The target is a polymerase beta nucleotidyltransferase domain-containing protein from Bacteria candidate phyla.

Target sequence: MAKMPQRSNVRKISLFGSRLHGDFSDTSDIDLLLELAEPVGYFELVRMQDYFEESLGEKVDLVEPEALSKYFRSQVLAEAEPIYEG

Starting nanobody, numbered sequentially along the chain: QVQLVESGGGLVQAGDSLRLSCAASGRTFGLYAYGWFRQALGKEREFVAVIRGIFGDTYYTDSVKGRFTISRDNAKNTVYLQMNSLKPEDTAVYYCARGATPLIHYYRAAEEYGYWGQGTQVTVSS

Predicted structure:
């Protein structure tokens, strides 16, 4: 099994979006909020997303806080359910 | 609701191996922690092993390190406990448990787990 890219750089991962409020739809992506100690490039984010999709067997939407609309960012961060803390 | 069903227990000789399985329901299987606990006759339930979180980190009680391996198969929603070099003191009912929340802090504490299987007996004769 391949090691997760940038594992030591991950400070927190949280679940948000539709999966946070229920699992009644099996077609919904898993929305994961990714907080890193140091920023990474786009290709590295894609590799991380691929890792989570392979590990979970489901489609994953991997989002950094900075990519959230600043009008909704605080609410998303407050409501997200932690699944990992470094 | 989550259901957990253990299988693979039995009677074996000291030094033998067994592999326990725990089939779990649901499609968010890989987000939660899954642990194995055991309870020997006349004793309190004790932590054995956990596979935790999205990265699948593993932790073990000291008495089983190097002999037992916890793993999971996300495609089958199944957790395994490979038990090698079994000893009579490993005799117990083995329980599979899932964390009450995706992130659990005190993974050795049974109170952190919200769902439990019915258990499978493992008996190791000398």

All structures and outcomes here are computed rather than measured by experiment.

The first variant is T28->S + G30->K + I54->F. In the binder's CDR1, T28 grazes target R19 and E58 and G30 grazes target L56, while I54 in CDR2 packs against target F52 and I83. Predicted binding is weaker than that of the starting design. No reliable pose emerges. The larger side chains at 30 and 54 may crowd the interface, but their effects cannot be separated.

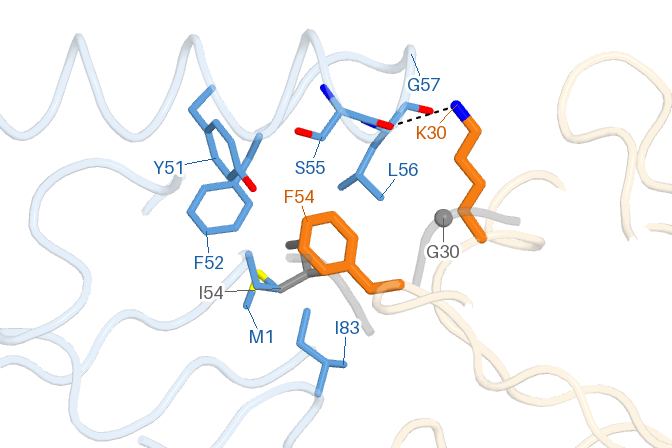
I54->F and G30->K near target F52, L56 and I83, with old side chains gray, new ones orange and target residues blue. Dashes in these pictures mark polar contacts in a single prediction; some don't hold up in repeat predictions, and the text doesn't count them.

F55->D replaces a CDR2 ring lying among target M4, R7, V10, I13, Y51, F52 and Y84. The computed effect on binding is about neutral, and the starting design stays. Aspartate keeps only Y84, but binder R27 and T28 now reach target F24, with R27 hydrogen-bonding to its backbone. These gains may offset the lost packing.

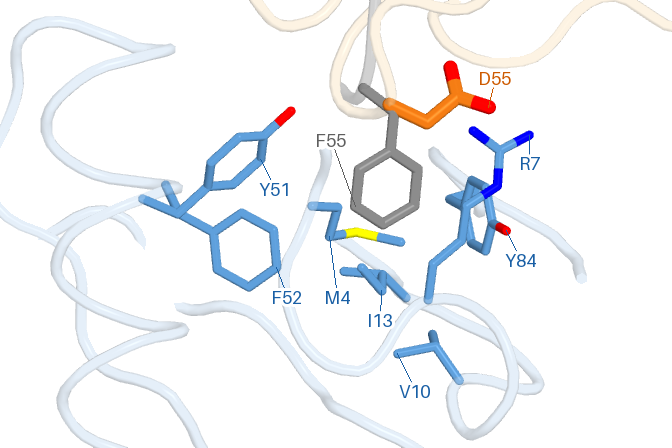
F55->D with target R7, Y51, F52 and Y84.

T28->G removes the binder side chain that brushes target R19 and E58. The modelled complex seems about as tightly bound, and the substitution is not kept. Glycine still skims E58, and the threonine probably contributes little.

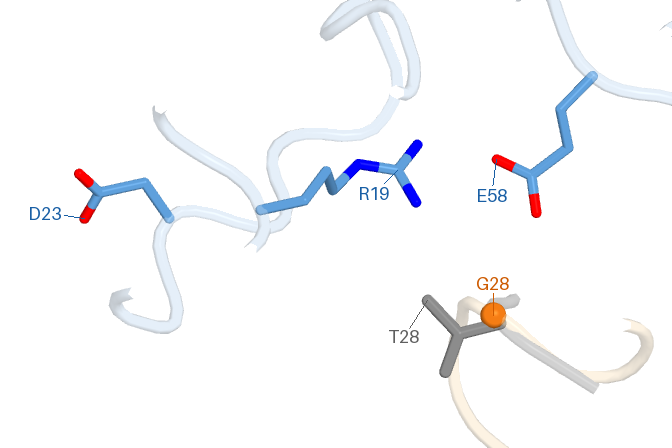
T28->G with target R19, D23 and E58.

F55->Y + P102->N + L103->F alters the CDR2 ring and two CDR3 residues on a target strand, where P102 touches E81 and I83, and L103 touches P82, I83 and E85. Predicted affinity is far lower. The binder has no dependable pose, perhaps because two packing sites are disturbed at once.

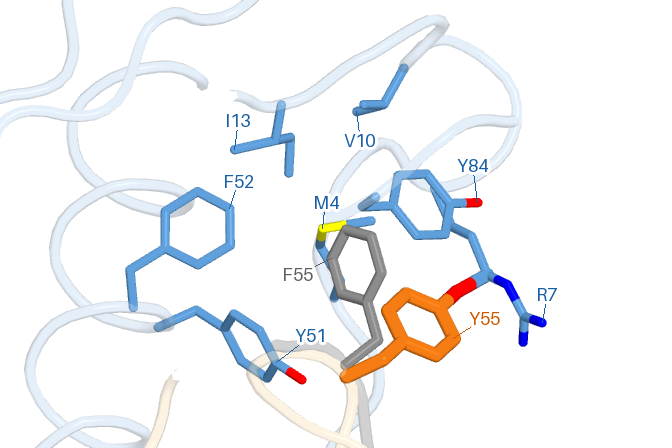
F55->Y with target M4, R7, Y51, F52 and Y84.

R27->Y replaces a CDR1 arginine that forms a salt bridge with target D26 and lies against E58. Computed binding is essentially unaltered, so the arginine stays. Tyrosine finds no lasting contact, while binder T28 settles against target R19. The salt bridge appears dispensable in this design.

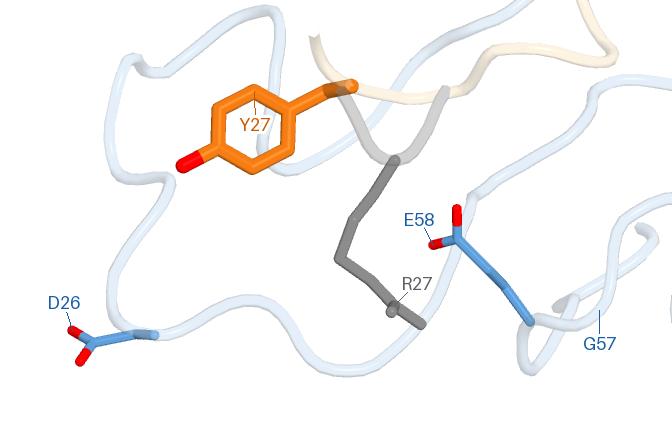
R27->Y with target D26, G57 and E58.

In T28->L + L103->I + Y106->D, binder T28 has only its glancing contacts, L103 rests on target P82, I83 and E85, and Y106 in CDR3 has no steady partner. The prediction is better, making this the best design so far. L28 reaches target I30, I103 adds Y84, and D106 makes no stable contact. Binder R27 also gains target F24, and L31 gains I83. Broader hydrophobic packing is a plausible reason, though no single substitution can be credited.

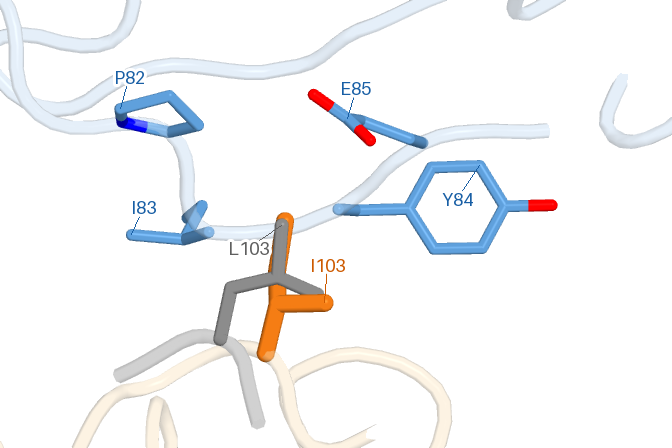
L103->I with target P82, I83, Y84 and E85.

L31->D + D57->N changes a CDR1 leucine touching target L56 and I83 and a CDR2 aspartate paired with target R7. Predicted binding is much weaker than that of the best design so far. No trustworthy pose is found. A charge against hydrophobic residues and the loss of a salt bridge could each be costly.

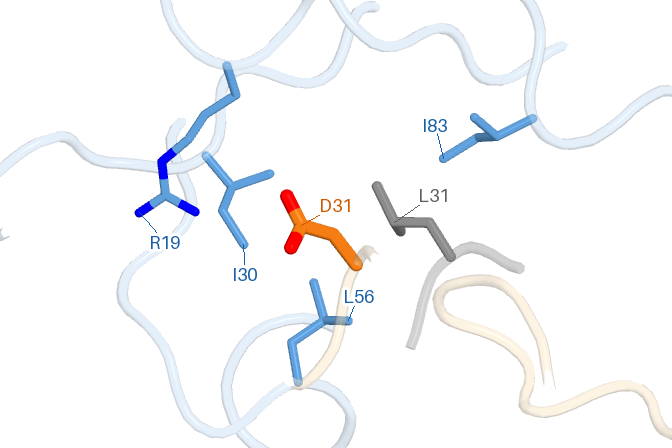
L31->D with target R19, I30, L56 and I83.

F55->Y + P102->N + I103->P changes the binder's ring near target Y51 and F52, its proline on E81 and I83, and its isoleucine along P82 to E85. The computed effect on binding is strongly negative. The pose is again uncertain. Both variants containing Y55 and N102 fare badly, but neither separates those substitutions from each other or from the change at 103.

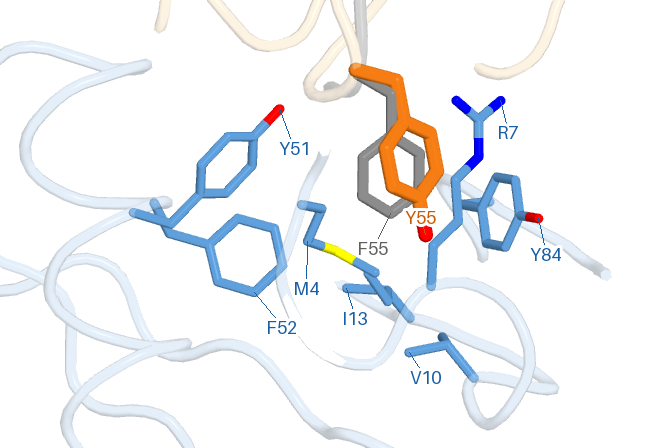
F55->Y with target R7, I13, Y51, F52 and Y84.

G30->A + A33->S makes two small changes in CDR1, where G30 grazes target L56 and A33 has no regular contact. The modelled complex seems more tightly bound, and this becomes the best design so far. A30 lightly touches target S55 and L56, S33 has no steady partner, and binder I54 gains a backbone hydrogen bond to target Y51. Alanine is less flexible than glycine and may steady the loop, although serine could also contribute.

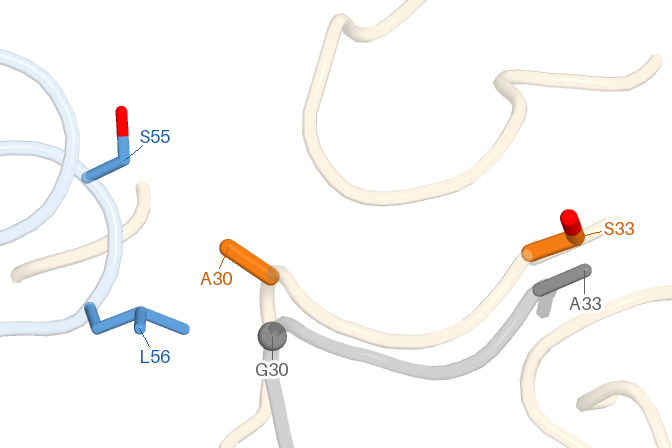
G30->A and A33->S with target S55 and L56.

F55->M + G56->Y + I103->T replaces the CDR2 ring, the adjacent glycine that brushes target M1, and the isoleucine along target P82 to E85. Predicted affinity drops sharply. No convincing pose remains. Bulk in place of glycine may distort CDR2, and threonine offers the strand less hydrophobic surface, but the cause is unresolved.

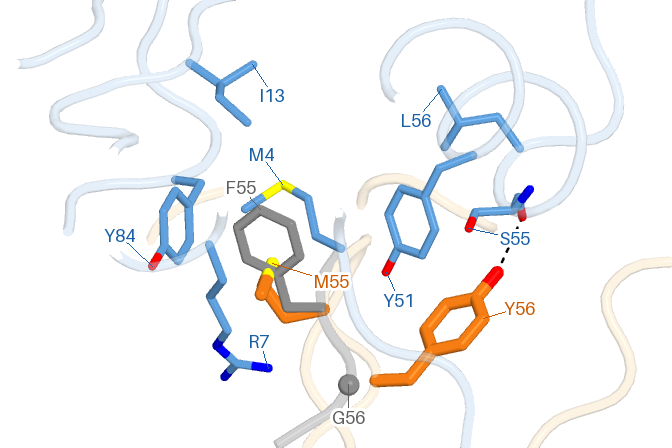
F55->M and G56->Y with target M4, R7, Y51 and Y84.

R27->I removes a binder arginine that now packs against target F24, hydrogen-bonds to the backbone of S25 and D26, and forms a salt bridge with E58. Computed binding is weaker. Isoleucine keeps only F24, and binder I54 loses its bond to target Y51. Since tyrosine was tolerated earlier, arginine may matter more now that it has a richer polar network, or isoleucine may simply fit less well.

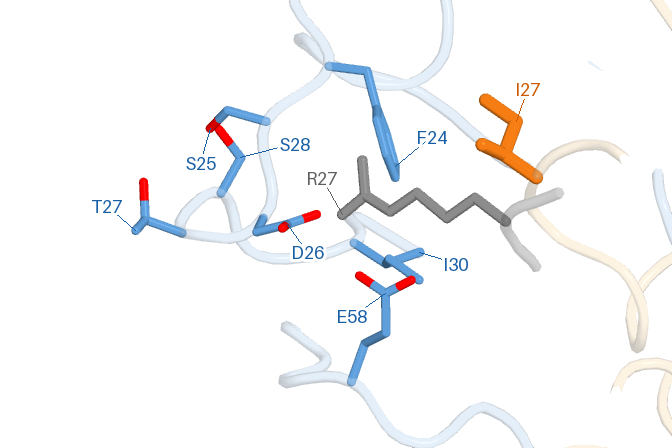
R27->I with target F24, S25, D26 and E58.

R27->I + P102->S pairs that substitution with a change to the CDR3 proline on target E81 and I83. The prediction is far worse than for the best design so far. I27 has no lasting contact, while S102 hydrogen-bonds to E81 and still touches I83. The drop exceeds that for R27->I alone, suggesting that the new bond does not make up for proline's shape or rigidity.

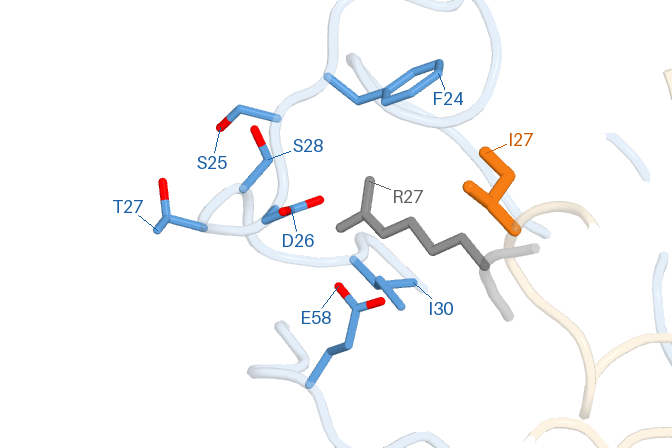
R27->I with target F24, D26, T27 and E58.

L31->I shifts the branch point of the CDR1 side chain touching target L56 and I83. Predicted binding is stronger, and this becomes the best design so far. I31 keeps only I83, and the bond from binder I54 to target Y51 disappears, so that bond is evidently not essential. The contacts do not explain the gain.

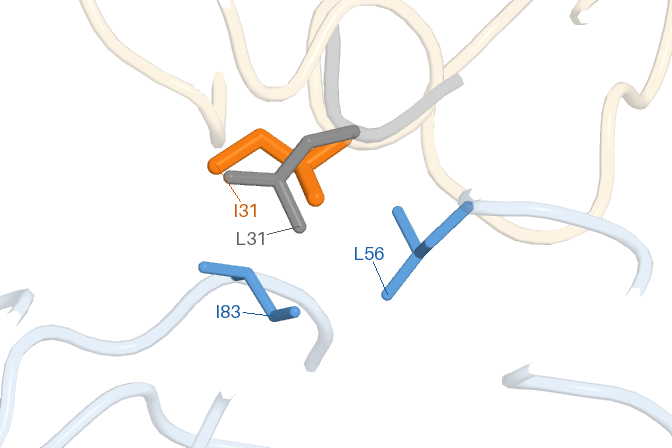
L31->I with target L56 and I83.

L28->E puts a charge where the binder's leucine packs against target I30. The computed effect on binding is strongly unfavorable. Glutamate leaves I30 and only skims target L15 and R19, forming no salt bridge. It probably sacrifices hydrophobic packing with little in return.

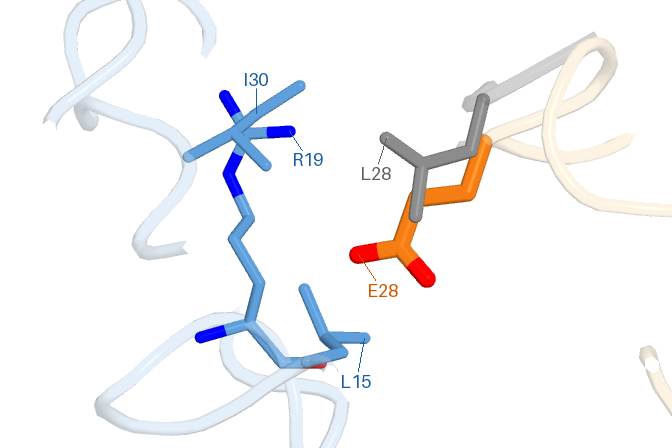
L28->E with target L15, R19 and I30.

P102->I + I103->N changes both CDR3 residues lying along target E81 to E85. The modelled complex seems much more loosely bound. I102 retains the proline's partners, while N103 touches I83 and hydrogen-bonds to the backbone of P82 but loses Y84 and E85. Reduced packing, a less rigid loop or both may be responsible.

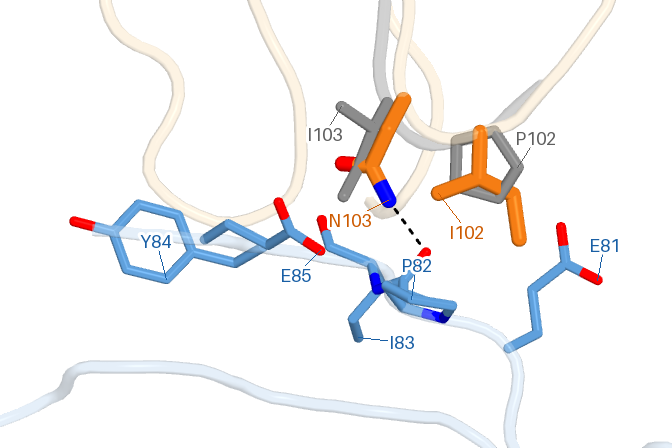
P102->I and I103->N with target E81, P82, I83, Y84 and E85.

I103->P, on its own, replaces the binder isoleucine spanning target P82, I83, Y84 and E85. Predicted affinity is lower. Proline touches only I83, probably because its ring folds back onto its own backbone and cannot reach along the strand.

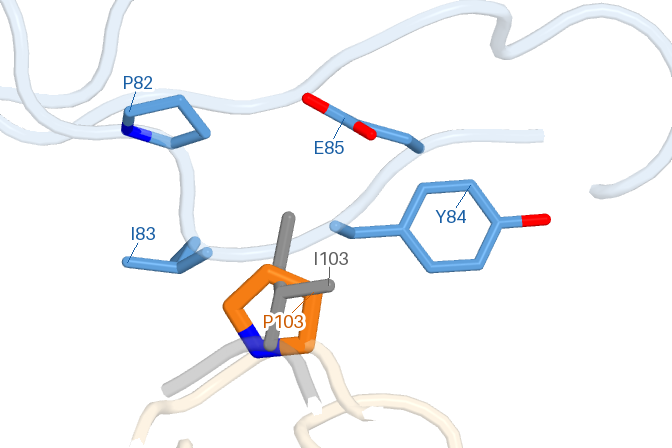
I103->P with target P82, I83, Y84 and E85.

The best design overall carries T28->L + G30->A + L31->I + A33->S + L103->I + Y106->D. It is predicted to bind far better than the starting nanobody, with moderate confidence in the modelled interface.

Final sequence: QVQLVESGGGLVQAGDSLRLSCAASGRLFAIYSYGWFRQALGKEREFVAVIRGIFGDTYYTDSVKGRFTISRDNAKNTVYLQMNSLKPEDTAVYYCARGATPIIHDYRAAEEYGYWGQGTQVTVSS

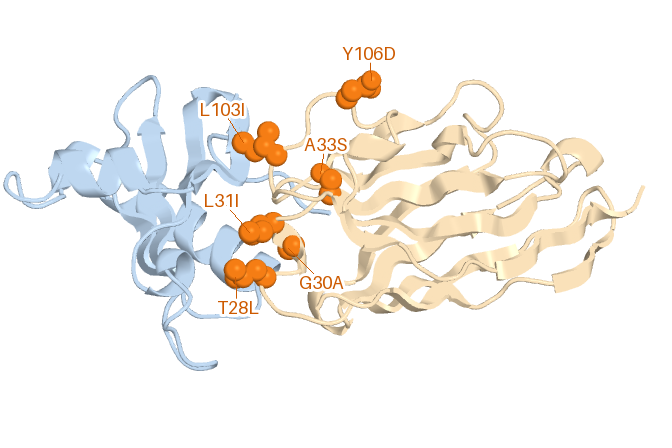
The final complex, with the target pale blue, the binder pale orange and side chains that differ from the start as orange spheres.

The predictions favor a binder that covers the target's hydrophobic residues with aliphatic side chains. Target I83 is shared by binder I31, P102 and I103. Isoleucine is preferred to leucine at 31, and at 103 it reaches from target P82 to E85. Leucine at 28 supplies packing against target I30. Small residues at 30 and 33, alanine and serine, are favored as a pair.

In CDR2, I54 rests on target F52 and L56, while F55 lies among M4, R7, I13, Y51, F52 and Y84, although aspartate could replace that ring in the starting design. Polar contacts complete the interface: binder R27 pairs with target E58 and bonds to the backbone of D26, binder D57 pairs with target R7, and framework N74 bonds to the backbone of target S55.

The predictions argue most directly against glutamate at binder position 28, isoleucine at 27 and proline at 103. On weaker evidence from combined substitutions, they also discourage replacing P102, placing polar residues at 31 or 103, removing the charge at 57, and adding bulk at 30, 54 or 56.